# Mutational analysis of a nanobody against a putative restriction endonuclease domain

The target site, on a putative restriction endonuclease domain-containing protein from Cyanophyceae, posed a mixed chemical problem. A binder had to cover exposed leucine, isoleucine and proline side chains while accommodating nearby charges and backbone hydrogen-bonding groups.

Target sequence: MIIQSVLGNNLIDFDEFINWYPENSDFHYELHNGVITKMPKQRGKYSQIAGFLMTELSFEIKRLGLPYFIPKDCIIKTDDLSGYEPDVIILNRENLENEPRWERESTIILCQSIKLVIEVVSSNWSDDYALKLDVYETLGISEYWIVDYLGLGGRKFIGYPKQPTLTIYTFENGDYQPRQFRKNETIKSPTFPQLTLNTEIIFRGK

Starting nanobody (VHH): QVQLQESGGGLVQAGGSLRLSCAASGNEKGFNSMGWYRQAPGKEREFVAAITYFGTTAYADSVKGRFTISRDNAKNTVYLQMNSLKPEDTAVYYCASGNLKYWGQGTQVTVSS

All structures and changes in binding were predicted, and none was measured. Residues were numbered sequentially along each chain, without an antibody numbering scheme. Each trial mutated the template, meaning the best design at that point.

Trial 1. Y53R and T56G altered CDR2, where Tyr53 lay against target Thr138 and Thr56 against target Ile109. The predicted effect on affinity was strongly detrimental, and no reliable binding pose emerged. Lost packing at either position could have been responsible.

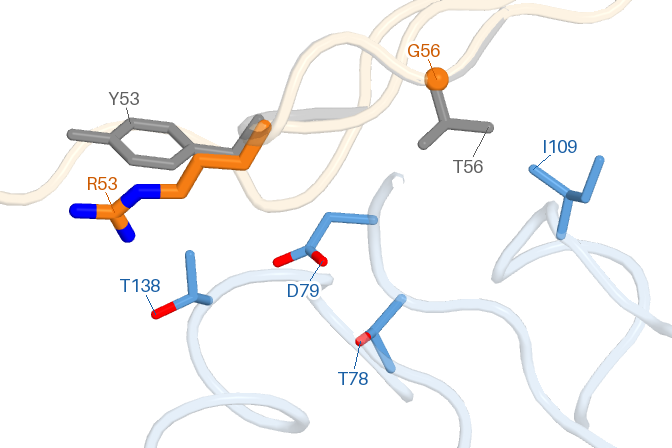
Y53R and T56G overlaid on the template pose, with old side chains gray, new ones orange, and target Thr78, Asp79, Ile109 and Thr138 blue. The close-ups each come from a single predicted structure, whose polar contacts are dashed; the text follows the consensus of the predictions, so the two can differ.

Trial 2. A58Q replaced a CDR2 methyl group that rested on target Pro100 and Leu110. The computed outcome was a loss of binding. The variant could not be placed with confidence, but glutamine was probably too long or too polar for this nonpolar contact.

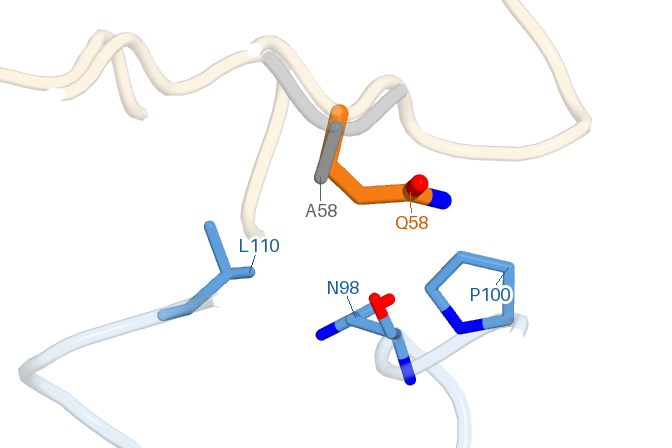
A58Q beside target Asn98, Pro100 and Leu110.

Trial 3. T56Y put an aromatic ring where threonine had touched target Ile109. By the model's reckoning, the variant was a much weaker binder than the template. Its pose was uncertain, although the result suggested that position 56 had little room for a ring.

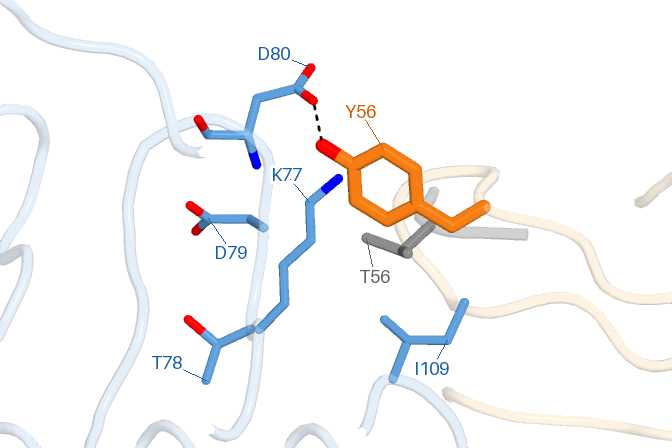
T56Y beside target Lys77, Asp79 and Ile109.

Trial 4. N27Y and A58H were combined. Asn27 in CDR1 had contacted target Asn173 and hydrogen-bonded to its backbone, while Ala58 had met target Pro100 and Leu110. The expected effect on affinity was severely detrimental, with no dependable pose. A lost hydrogen bond and crowding at position 58 were both plausible causes.

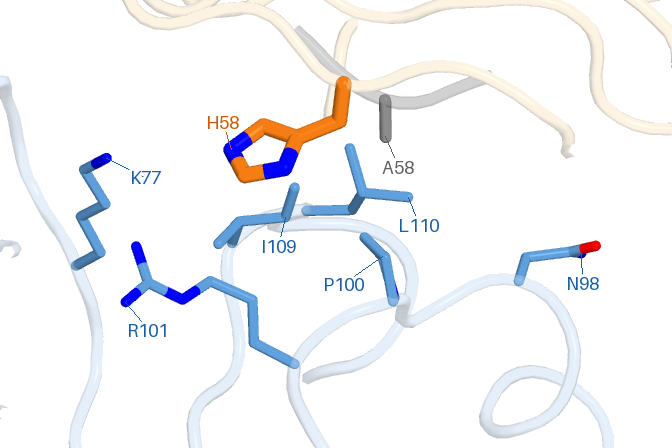
A58H beside target Asn98, Pro100 and Leu110.

Trial 5. F54R and T56V replaced the CDR2 ring that covered target Asp79, Thr138 and Leu139, and the threonine next to target Ile109. The predicted outcome was a large loss of binding, and the complex was poorly defined. Arginine may have substituted badly for nonpolar packing, but its effect could not be separated from that of valine.

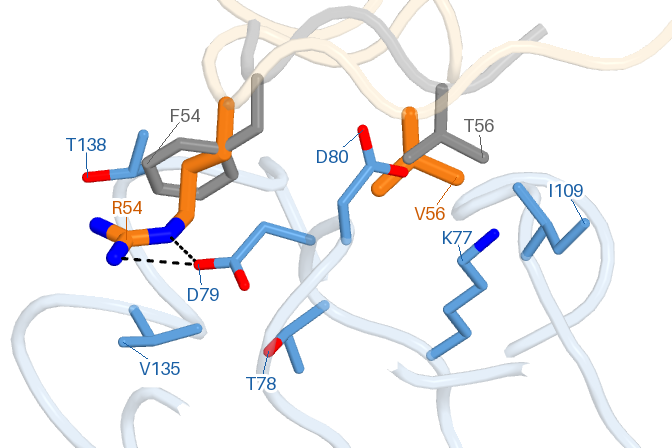
F54R and T56V beside target Asp79, Ile109 and Thr138.

Trial 6. F54V alone shortened the side chain facing target Asp79, Thr138 and Leu139. The variant was modelled as a weaker binder than the template and lacked a trustworthy pose. Since valine is also hydrophobic, the ring's reach or flat surface probably mattered.

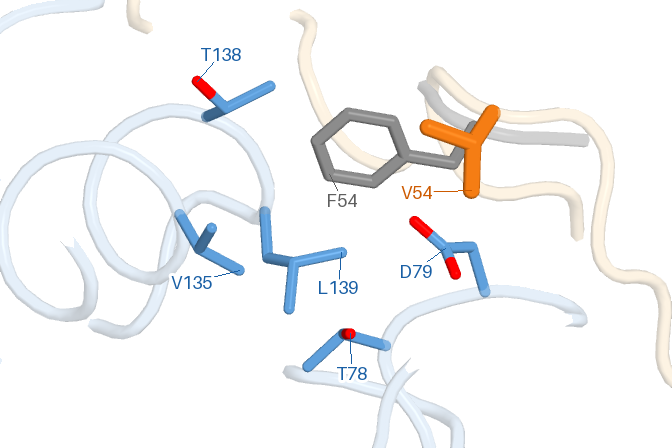
F54V overlaid on the template pose, near target Asp79, Thr138 and Leu139.

Trial 7. N32D was paired with T56I. Asn32 in CDR1 had hydrogen-bonded to the target backbone at Glu137 and Thr138 and touched Thr138 and Leu139, while Thr56 had contacted target Ile109. The computed effect on affinity was detrimental, and no clear pose was obtained. Aspartate's inability to donate a side-chain hydrogen bond, or isoleucine's bulk, may have contributed.

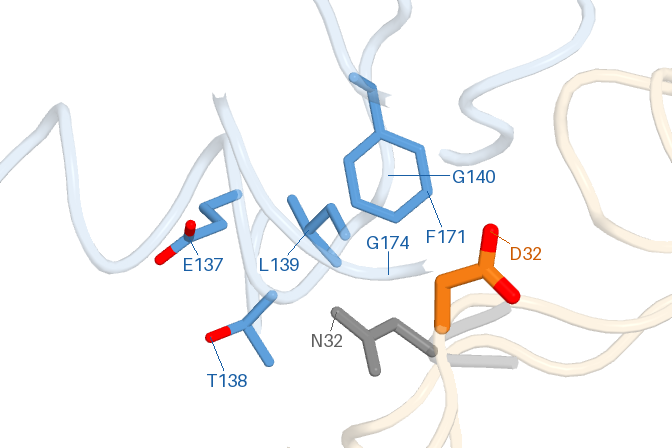
N32D beside target Glu137, Thr138 and Leu139.

Trial 8. N99Q lengthened a CDR3 residue that had only grazed target Cys111, Gly140, Ser142 and Phe171. The predicted outcome was a gain in binding. Gln99 hydrogen-bonded to the target backbone at Cys111 and Gly140 and lay against Cys111 and Ser142. The extra methylene apparently brought the amide within reach, outweighing two losses at target Gln112: a backbone hydrogen bond from binder Gly98 and packing by binder Leu100. This variant became the template.

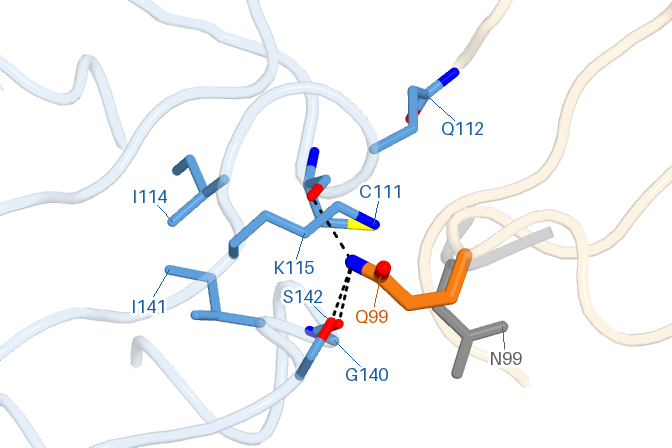
N99Q beside target Cys111, Gly140 and Ser142.

Trial 9. A58F enlarged the alanine facing target Pro100 and Leu110. By the model's reckoning, the variant bound far more weakly than the template, and its placement was unreliable. Taken with the glutamine and histidine variants, this pointed to size rather than polarity as the limit.

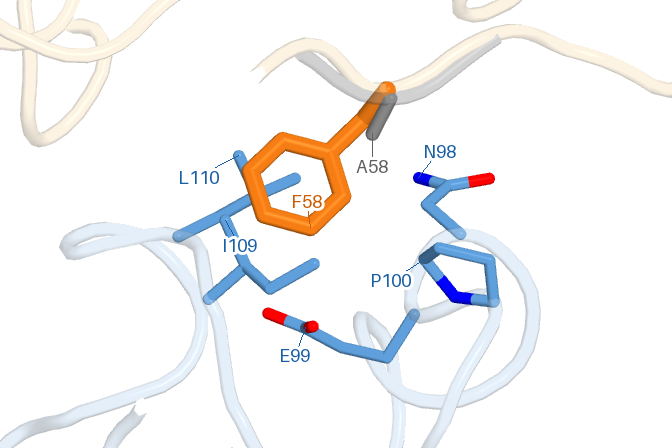
A58F overlaid on the template pose, near target Asn98, Pro100 and Leu110.

Trial 10. T56S and Y102I replaced a threonine now touching target Lys77 and Ile109, and a CDR3 tyrosine hydrogen-bonded to target Asn173. The expected effect on affinity was beneficial. Ser56 only brushed the target, and Ile102 made no lasting contact. Binder Leu100 regained target Gln112, but binder Asn32 lost both backbone hydrogen bonds and its packing against target Thr138. These contacts did not explain the gain. Both mutations were carried forward.

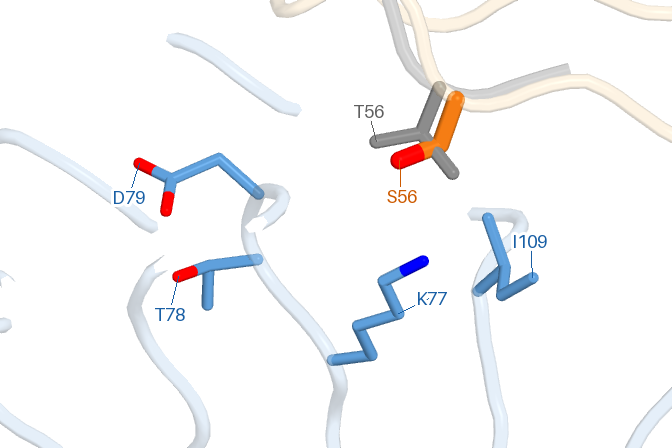
T56S beside target Lys77, Thr78, Asp79 and Ile109.

Trial 11. S56N changed the serine that skimmed target Lys77, Thr78, Asp79 and Ile109. The computed outcome was no real change in binding. Asn56 hydrogen-bonded to target Lys77 and the Thr78 backbone and leaned on Ile109, while binder Asn32 recovered its bond and packing with target Thr138. The cost of stripping water from these polar groups may have offset the new bonds. The template kept Ser56.

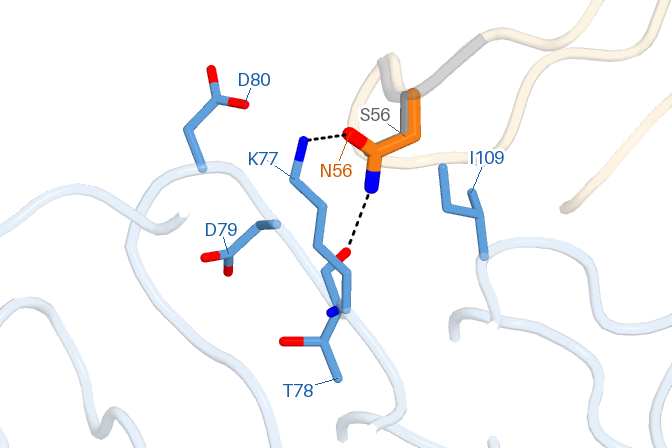
S56N beside target Lys77, Thr78 and Ile109.

Trial 12. N32T and G98L altered an asparagine then resting on target Phe171 and a CDR3 glycine in marginal contact with target Cys111 and Gln112. The variant was predicted to be a weaker binder than the template. Thr32 kept the Phe171 contact, and Leu98 met Gln112, which binder Leu100 no longer touched. Binder Gln99 traded its hydrogen bond to target Gly140 for simple packing. Leucine may have displaced CDR3, although neither mutation was tested alone.

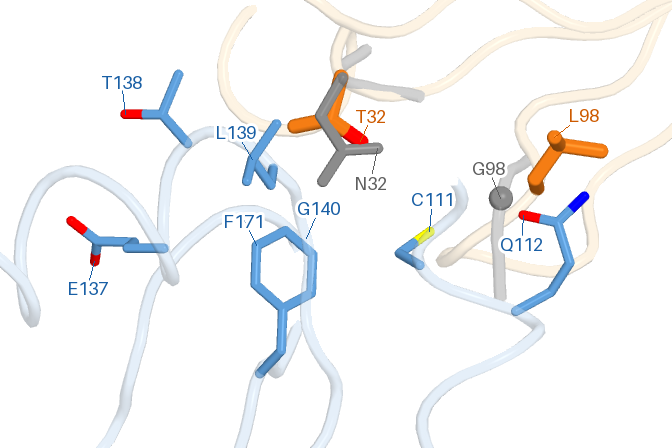
N32T and G98L beside target Gln112, Gly140 and Phe171.

Trial 13. G30L and I102Y changed a CDR1 glycine that scarcely reached target Gly174 and an isoleucine without a stable partner. The modelled effect on affinity was beneficial. Leu30 settled against target Asn173 and Gly174, whereas Tyr102 made no persistent contact. Binder Asn32 and Tyr37 gained hydrogen bonds to the target's Thr138 backbone and Gln112, respectively, and binder Lys29 lost packing against target Asp175. Added leucine packing was a plausible cause but was not isolated. Both mutations entered the template.

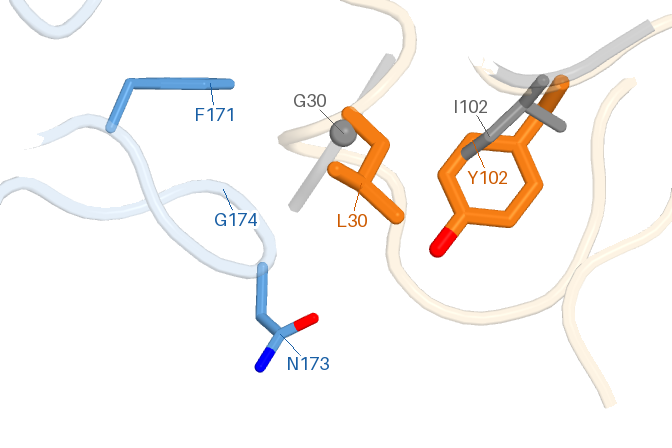
G30L and I102Y beside target Phe171, Asn173 and Gly174.

Trial 14. T52K replaced the CDR2 threonine lying against target Leu139. The predicted outcome was a large loss of binding, with no credible pose. A long, charged side chain probably fitted poorly against this hydrophobic patch.

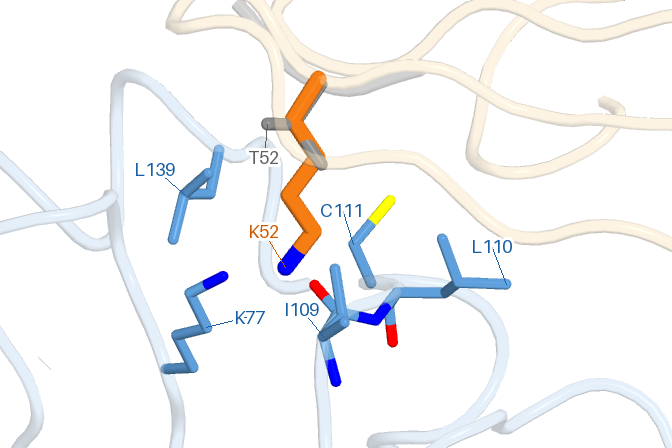
T52K overlaid on the template pose, near target Ile109, Leu110 and Leu139.

Trial 15. Q99N was combined with L100N. Gln99 had bonded to the target's Gly140 backbone and touched Phe171, while Leu100 had no consistent contact. By the model's reckoning, the variant was a weaker binder than the template. Both asparagines made only glancing contacts, and binder Tyr37 lost its bond to target Gln112. As trial 8 had suggested, the shorter amide at position 99 probably lacked reach, though L100N may also have contributed.

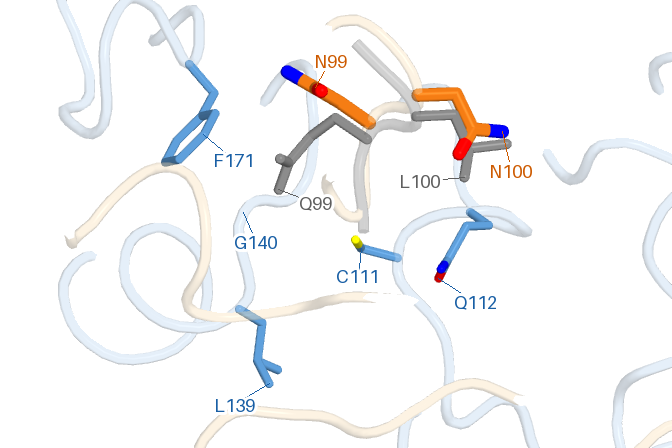
Q99N and L100N beside target Gln112, Gly140 and Phe171.

Trial 16. T52P and G98L changed the threonine on target Leu139 and the glycine that lightly touched target Cys111 and Gln112. The computed effect on affinity was strongly detrimental, and the binding geometry was unresolved. Proline may have distorted CDR2, leucine may have crowded CDR3, or both.

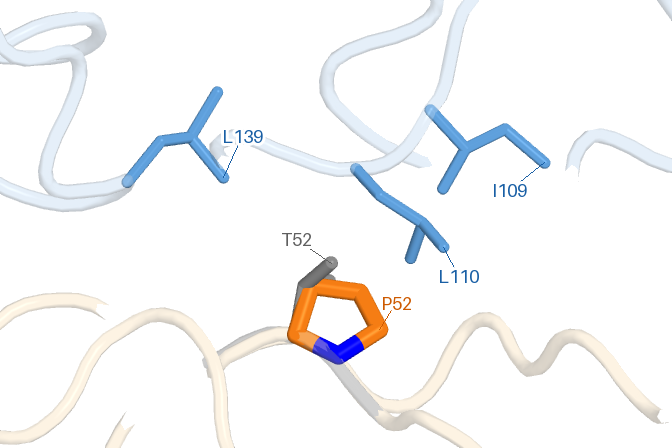
T52P overlaid on the template pose, near target Ile109, Leu110 and Leu139.

The best design overall came from trial 13 and was predicted to bind far better than the starting nanobody. It carried G30L, T56S and N99Q, with position 102 restored to tyrosine.

Final sequence: QVQLQESGGGLVQAGGSLRLSCAASGNEKLFNSMGWYRQAPGKEREFVAAITYFGSTAYADSVKGRFTISRDNAKNTVYLQMNSLKPEDTAVYYCASGQLKYWGQGTQVTVSS

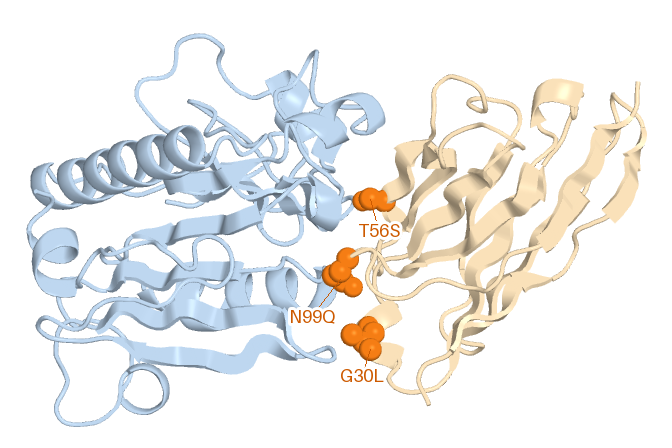
The final complex, with the target pale blue, the binder pale orange and side chains that differ from the start as orange spheres.

The predictions favored close-fitting coverage of the target's nonpolar patches. Binder Phe47, Ala50 and Ala58 covered target Leu110, while binder Thr52, Tyr53 and Phe54 covered the target's Thr138 and Leu139 region. The preferred side chains were very small at 58, aromatic at 54 and compact and neutral at 52. Serine and asparagine served about equally at 56.

The predictions also favored polar groups that reached the target backbone, most clearly binder Gln99 at target Gly140. Binder Asn27, Asn32 and Ser33 made further bonds to the target backbone. Binder Tyr37 bonded to target Gln112, binder Lys29 formed a salt bridge with target Asp175, and binder Leu30 added packing nearby, although their separate contributions were untested. The clearest changes to avoid were enlarging Ala58, shrinking Phe54, and placing tyrosine at 56 or lysine at 52. Evidence against replacing Asn27, Asn32, Tyr53 or Gly98, or introducing proline at 52, came only from paired mutations.